Designing a minibinder against a MobQ family relaxase

A tryptophan near the end of the chain marks one edge of the binding site on this target, a MobQ family relaxase from Alphaproteobacteria. The site spans strands, helices and loops, and the binder is an 82-residue design with three helices. All structures and outcomes here are computed predictions that no experiment has verified.

Target sequence: MASFHLAVKTVGRSAGRSATAAAAYRAGVEIADERTGIVHDYTRKQGIEHREIVAPADAPEWARDRSALWNAAEQAETRKNSTVAREYEIALPAELSADERRALTLTFAREISERHGVAVDVAIHAPGRQGDQRNHHAHLLTTTRRIGAEGLGEKSRELDQKTSGEVERWRG

Starting binder: QEEEDYDEEEFEPQIMVTIAFLIIALKKFKKKNKNKKFGAKLAAFAEEILEELKEFKKKYNSKVVDELEKELKELIKELKNQ

A model of the two together, with the target as the first chain:
């Protein structure tokens, strides 16, 4: 039986991590990190059912280019301990089809994007051939900054603080 | 390393926000797909989310958590009756 999990994580510079590496790995692609000069090449990764970036309607076209988005996100942070990205990991119902899992995941990503004004880089992973065939999951890597017509802007602070009010706001 | 370990404890209320977004997404997705067999599939998924919320509630209990639990239970009932 597949393990259910639901996690929220951050990608911060204080831990020596990068959003370009995280995005390249989740999506199974190559991203050259312009800040560090490191090329993150995960193009041989298997089991990526879907990859897609969701962004607000007024976001520039480059926001949906994975390399451009995450290099811009890294360039926008000037402090050594900045949080560059946030990741949502969610188990997906194995009983749904791949198209249905994609549609559900994109609905979730659009809610995040619309409510917080951020770009959301979605990657849906299939189970390994020899592993638990019910272990479908999604990674949603979001910018921590709002993105609009002028590019990346201010931090979306609602998700960075302990506040009971954020959940109440989405209901209204 | 194949799977990176990030520090996820810094913003514990983010689990509540995640569940709230999942509830919204499930409601919208249900609205588009009214097949009874499909409803049962989503109900099983919602029940797993509810179990996660109950475990979280042991550590962090608030009015918001109670409202999320109530909403999930109602959603599960609706999905089973679809």
């Amino acid at each position: 039986m597949a393990s259910f999990h639901l996690a929220v994580k951050t990608v911060g510079r204080s831990a020596g991590r990068s959003a370009t590496a995280a995005a390249a790995y989740r999506a199974g692609v190559e991203i050259a990190d312009e800040r560090t000069g490191i090329v993150h090449d995960y193009t041989r990764k298997q089991g990526i059912e879907h990859r897609e970036i969701v962004a607000p309607a007024d976001a520039p076209e480059w926001a949906r280019d994975r390399s451009a988005l995450w290099n811009a996100a890294e360039q926008a942070e000037t402090r050594k301990n900045s949080t560059v990205a946030r990741e949502y990991e969610i188990a997906l119902p194995a009983e749904l089809s791949a198209d249905e899992r994609r549609a559900l995941t994109l609905t979730f990503a659009r809610e995040i994007s619309e409510r917080h004004g951020v770009a959301v880089d979605v990657a849906i992973h299939a189970p390994g051939r020899q592993g638990d065939q019910r272990n479908h999951h999604a990674h949603l890597l979001t910018t921590t900054r709002r993105i609009g017509a002028e590019g990346l802007g201010e931090k979306s602070r609602e998700l960075d603080q302990k506040t009971s009010g954020e959940v109440e706001r989405w209901r209204g | 390393q194949e799977e990176e370990d990030y520090d996820e404890e810094e913003f514990e209320p983010q689990i509540m926000v995640t569940i709230a977004f999942l509830i919204i997404a499930l409601k919208k997705f249900k609205k588009k797909n009214k097949n009874k067999k499909f409803g049962a599939k989503l109900a099983a998924f919602a029940e797993e989310i509810l179990e996660e919320l109950k475990e979280f509630k042991k550590k962090y209990n608030s009015k918001v958590v109670d409202e999320l639990e109530k909403e999930l239970k109602e959603l599960i009932k609706e999905l089973k009756n679809q």

Binder helix 1 runs from the target's strands toward its Phe108 and Trp170. Helix 2 lies by target Phe4, Pro93 and Leu96, and helix 3 reaches target Val167 and Arg171. Each candidate makes substitutions in the binder and is compared with the reference, the best design so far.

Candidate 1. Q14M + F21A gives no clear predicted change, and the starting design remains the reference. In helix 1, Met14 keeps the glutamine's contact with target Val8 and trades a hydrogen bond to the Leu159 backbone for packing against that residue. Binder Phe21 lies among target Phe108, Glu111, Ile112, Arg115 and His116, whereas alanine reaches only Phe108 and Trp170. The pose shifts, and new contacts, including binder Met16 on target Val167, may compensate for the missing ring.

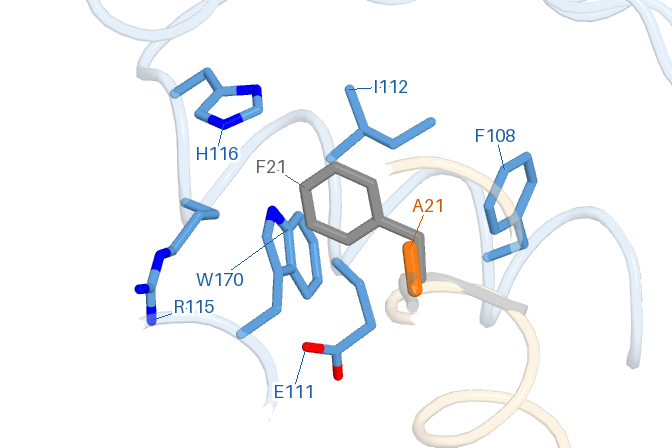
F21A beside target Phe108, Ile112, His116 and Trp170, with the old side chain gray, the new one orange and target residues blue. Each close-up shows one of several predicted models, with close polar atoms joined by dashes; some don't hold up in repeat predictions, and the text doesn't count them.

Candidate 2. E2S + F11Y + I15M brings a predicted gain and becomes the reference. Met15 in helix 1 packs against target Leu6, which isoleucine only grazed, so a longer, flexible side chain may suit this strand. Ser2 gives up a backbone hydrogen bond with target Tyr25, and Tyr11 loses the phenylalanine's contacts with target Asp160 and Gln161. The binder also repositions, and no single substitution can take the credit.

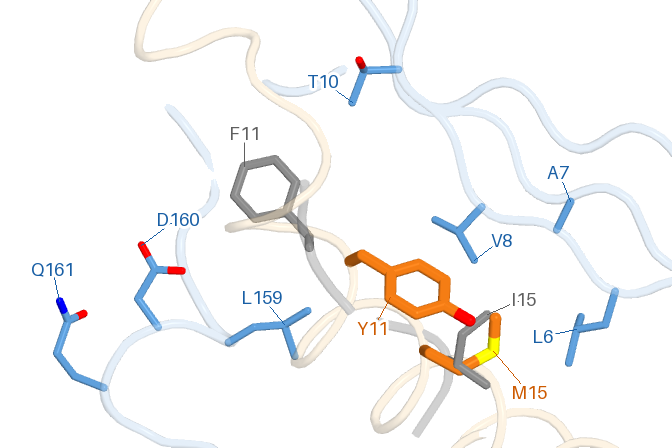
F11Y and I15M with target Leu6, Val8, Asp160 and Gln161.

Candidate 3. E4S + F45R produces a large predicted loss. The model cannot place the binder reliably. Binder Glu4, in the opening loop, has no lasting target contact, but Phe45 in helix 2 sits against target Phe4, Pro93 and Leu104. A charge in that nonpolar patch is the likelier cause.

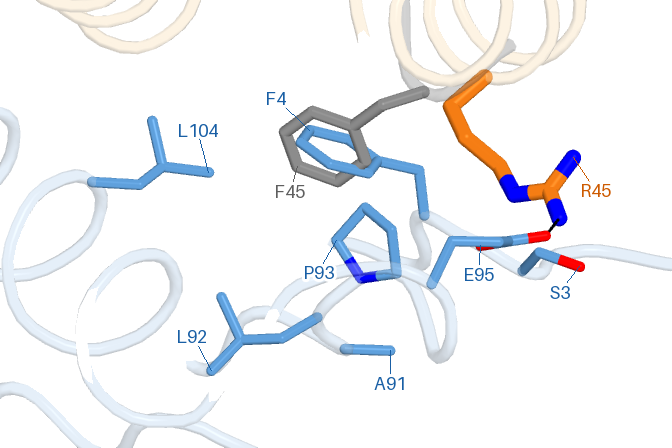
F45R with target Phe4, Pro93 and Leu104.

Candidate 4. With A25L + F45L, the predicted loss is large. Again no dependable binding mode emerges. Binder Ala25 in helix 1 lies close against target Thr107 and Phe108, where leucine may be too bulky. Leu45 stays hydrophobic but lacks the flat ring that met target Phe4 and Pro93. Either substitution could be responsible.

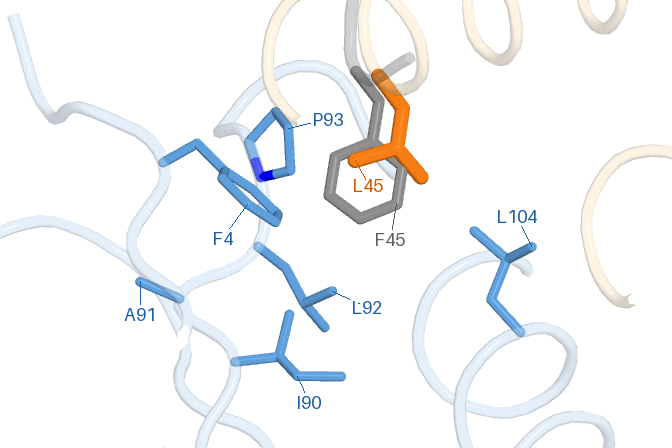
F45L with target Phe4, Pro93 and Leu104.

Candidate 5. L22D + K41Y + F45Y ends in a large predicted loss. The binder's placement is too uncertain to read new contacts. In the reference, binder Leu22 meets target Leu6, Ile90 and Phe108, a greasy setting where a carboxylate would probably be costly. Binder Lys41 in helix 2 packs on target Glu95 and Leu96 and hydrogen bonds to the Glu95 backbone, an arrangement tyrosine may not preserve. The effect of the added hydroxyl at position 45 cannot be separated from these.

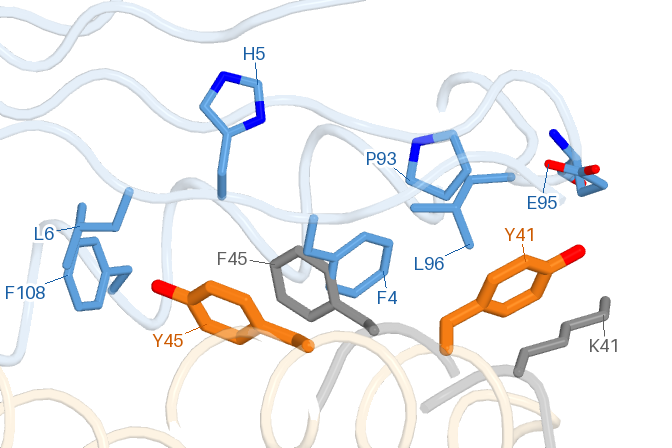
F45Y and K41Y with target Phe4, Pro93, Glu95 and Leu96.

Candidate 6. P13R + F45Y yields a predicted gain, and both substitutions are carried forward. Tyr45 keeps the ring's contacts with target Phe4, Pro93 and Leu104, adds Ala91 and Leu92, and hydrogen bonds to the Ala91 backbone. In helix 1, where proline hardly reached the target, Arg13 packs on target Gln161 and Lys162 and hydrogen bonds to the Gln161 backbone. Both plausibly help, and the loss in candidate 5 now points toward L22D or K41Y.

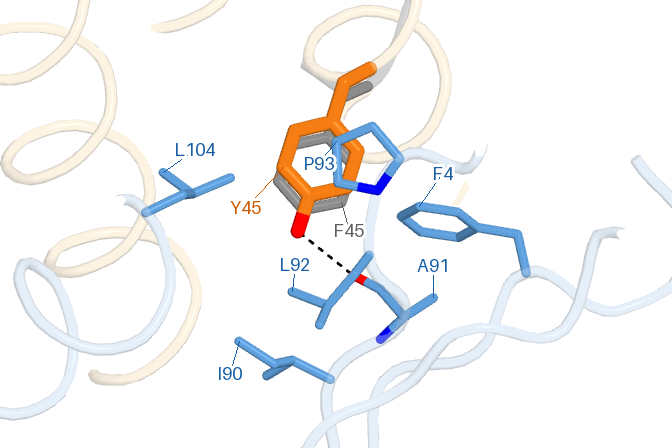
F45Y with target Phe4, Ala91, Leu92, Pro93 and Leu104.

Candidate 7. F29Y + L42Y registers a predicted loss. Binder Phe29 in helix 1 covers target Glu100, Ala103 and Leu104, while tyrosine retains only Ala103. Tyr42 in helix 2 keeps the leucine's contact with target Leu96 and adds Leu104, but binder Phe38 leaves target Leu96 and Glu100. The enlarged side chains may crowd this hydrophobic cluster.

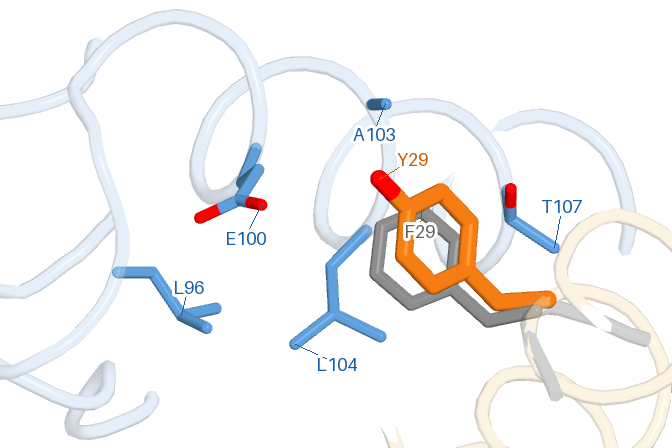
F29Y with target Glu100, Ala103 and Leu104.

Candidate 8. For I24Q + L42D + E71L, the model predicts a large loss. Gln24 in helix 1 still meets target Glu111 and Trp170, though with a more polar surface than isoleucine. Asp42 loses the leucine's hold on target Leu96. In helix 3, Leu71 still touches target Arg171 but forfeits the glutamate's salt bridge to it and its packing on Trp170. All three could contribute.

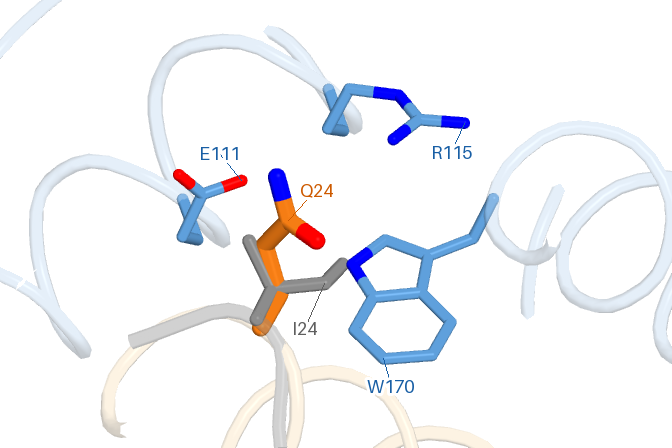
I24Q with target Glu111, Arg115 and Trp170.

Candidate 9. T18V + A25L leads to a large predicted loss. In helix 1, Val18 keeps the threonine's contact with target Tyr88 but not with Phe108. Leu25 touches target Thr107 and Phe108 as alanine does, yet nearby binder residues pull away: Phe21 from target His116, Leu22 from Phe108 and Ile24 from Glu111. The leucine may wedge the helices apart, although T18V could share the blame.

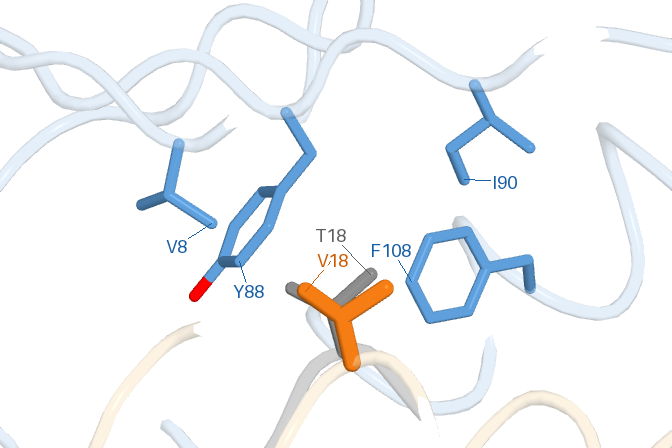
T18V with target Tyr88, Ile90 and Phe108.

Candidate 10. R13Y + A20S + E71D is level with the reference in the prediction and is not kept. Tyr13 stays on target Gln161, replaces the arginine's hydrogen bond with bonds to Ser164 and the Glu158 backbone, and reaches Val167. Ser20 only brushes target Trp170, on which alanine packed. The shorter Asp71 also leaves Trp170 but keeps the salt bridge to target Arg171. These positions either tolerate the exchanges or offset one another.

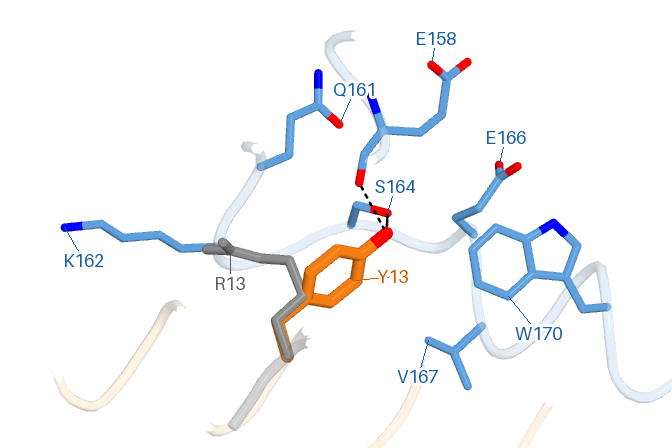
R13Y with target Glu158, Gln161, Ser164 and Val167.

Candidate 11. A large predicted loss follows I19H + A25L. His19 in helix 1 packs on target Leu6, which isoleucine scarcely touched, while Leu25 meets target Leu104 and Thr107 in place of Thr107 and Phe108. The contacts alone do not account for so large a drop. Still, A25L has now accompanied a large loss with three different partners, which suggests that the position needs to stay small.

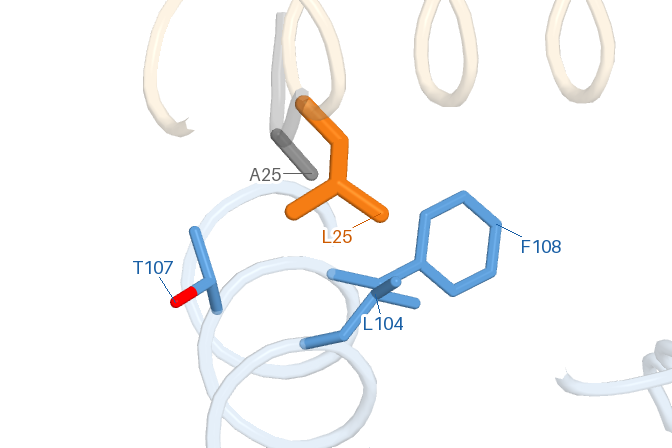
A25L with target Leu104, Thr107 and Phe108.

Candidate 12. M15E + I19L + E71K comes out as a predicted loss. Glu15 keeps the methionine's contact with target Leu6 and Leu19 gains one, but binder Leu22 and Glu52 both lose theirs. Lys71 forms no salt bridge with target Arg171 and only grazes Trp170. An acid against a leucine and the reversed charge near an arginine are both plausible causes.

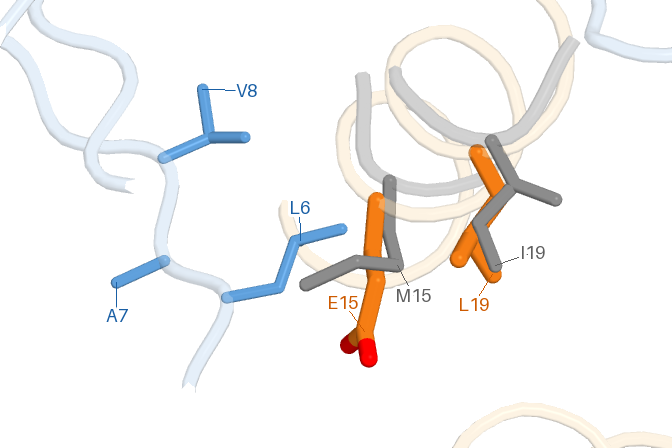
M15E and I19L with target Leu6, Ala7 and Val8.

Candidate 13. Q14W + M15V + Y45G incurs a large predicted loss. Trp14 packs on target Val8, Arg86, Tyr88 and Leu159, giving up the glutamine's hydrogen bonds to the last two. The shorter Val15 leaves target Leu6. Gly45 removes the ring and its bond to the target Ala91 backbone, and glycine also tends to weaken helices. The emptied patch by target Phe4 and Pro93 is the leading suspect.

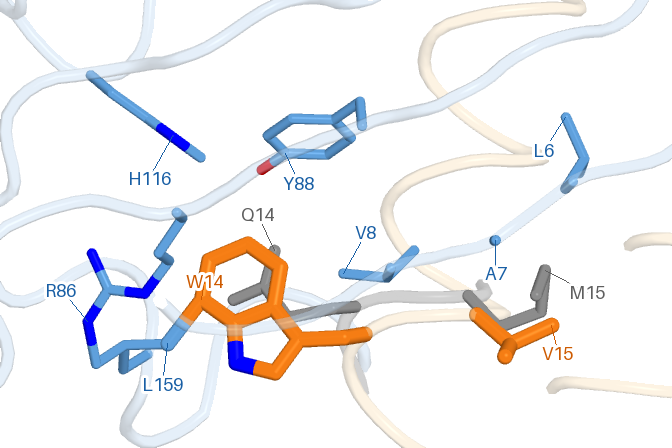
Q14W and M15V with target Leu6, Val8, Arg86, Tyr88 and Leu159.

Candidate 14. E8P + Q14M delivers a predicted gain and takes over as the reference. Met14 exchanges the glutamine's hydrogen bonds for packing on target Arg86, Tyr88 and Leu159 while keeping Val8, so a flexible nonpolar chain appears to fit here. Binder Arg13 moves onto target Leu159, and Tyr11 reaches target Val8. Neither glutamate nor proline at binder position 8 has a stable target contact, but proline may favor the start of helix 1. Q14M gave no net gain alongside F21A and is not isolated here either.

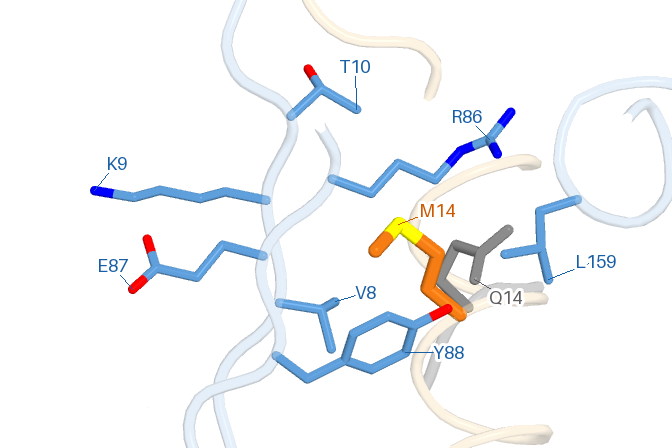
Q14M with target Val8, Arg86, Tyr88 and Leu159.

Candidate 15. M15A + T18S + L42Y shows a large predicted loss. Ala15 barely reaches target Val8, where methionine now packs, and Ser18 meets target Leu6 and Tyr88 instead of Phe108. Tyr42 stays on target Leu96, but binder Phe38 loses that contact, as in candidate 7. Thinner packing along helix 1 and crowding in helix 2 may add up.

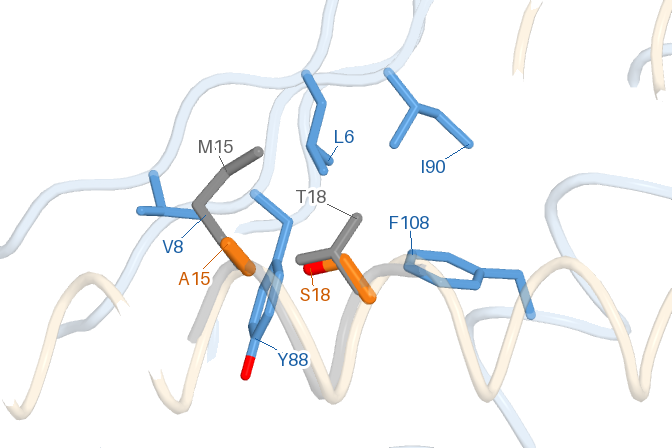
T18S and M15A with target Leu6, Val8, Tyr88 and Phe108.

Candidate 16. E9D + E48K makes little predicted difference, so the reference stands. Asp9 in helix 1 preserves the glutamate's salt bridge to target Lys162. Lys48 in helix 2 still packs on target Phe4, although its charge now lies near target Arg134. The long aliphatic stem common to glutamate and lysine may matter more here than the charge.

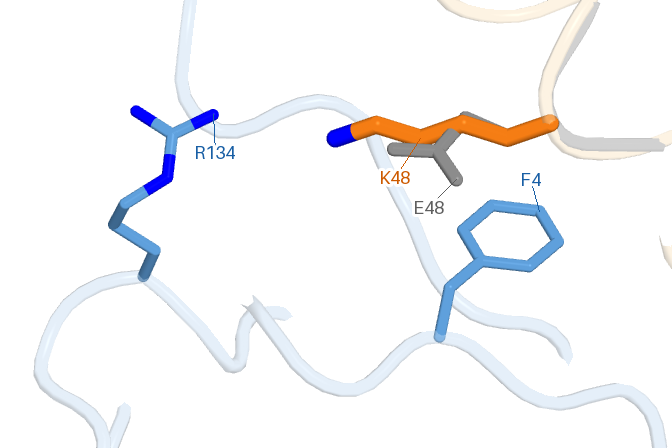
E48K with target Phe4 and Arg134.

Candidate 17. Q1M + L22V results in a predicted loss. Met1 at the binder's tip only brushes target Arg17, where glutamine had no settled contact. Val22 falls short of the target's Leu6 and barely meets Ile90 and Phe108, all of which leucine packs against. Binder Thr18 and Phe21 also lose target Phe108. The shorter side chain at position 22 is the probable cause.

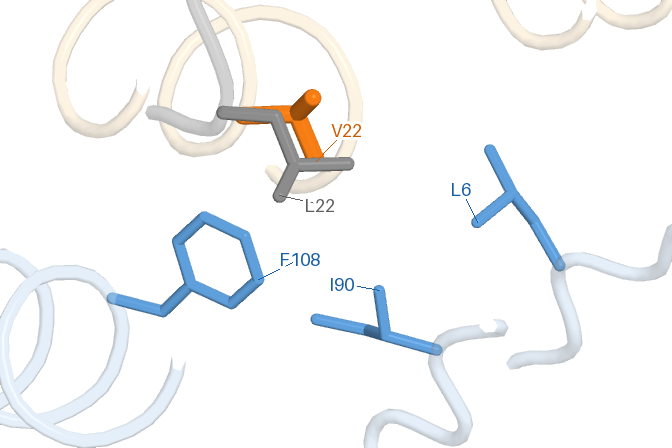
L22V with target Leu6, Ile90 and Phe108.

The best design is candidate 14, which carries E2S + E8P + F11Y + P13R + Q14M + I15M + F45Y. It shows a large predicted gain over the start, and its interface is modelled with confidence.

Final binder: QSEEDYDPEEYERMMMVTIAFLIIALKKFKKKNKNKKFGAKLAAYAEEILEELKEFKKKYNSKVVDELEKELKELIKELKNQ

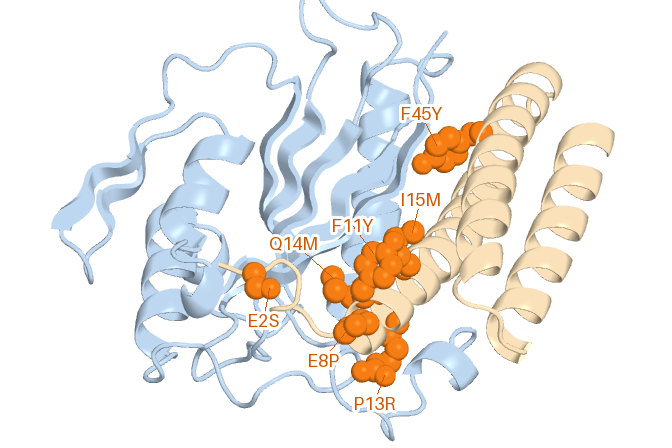
The final complex, with the target pale blue, the binder pale orange and side chains that differ from the start as orange spheres.

The predictions favor a hydrophobic helix 1 fitted closely to the target's strands and Phe108. That means methionines at binder positions 14 and 15, threonine at 18, a full-length leucine at 22 and a small alanine at 25. Binder Phe21 makes broad contact, though one candidate lost it at no net cost. On helix 2, the favored residue at 45 is aromatic, with tyrosine able to bond to the target Ala91 backbone. Binder Phe29, Phe38 and Leu42 cover target Leu96. At the rim, the preferred designs pair acids at binder positions 9 and 71 with target Lys162 and Arg171, while positions 13 and 48 appear more permissive.

Since substitutions were always tested in groups, the cautions are inferences. The predictions disfavor bulk at binder position 25, shorter or charged residues at 15 and 22, tyrosine or aspartate at 42, removal of the ring at 45 and loss of the acid at 71.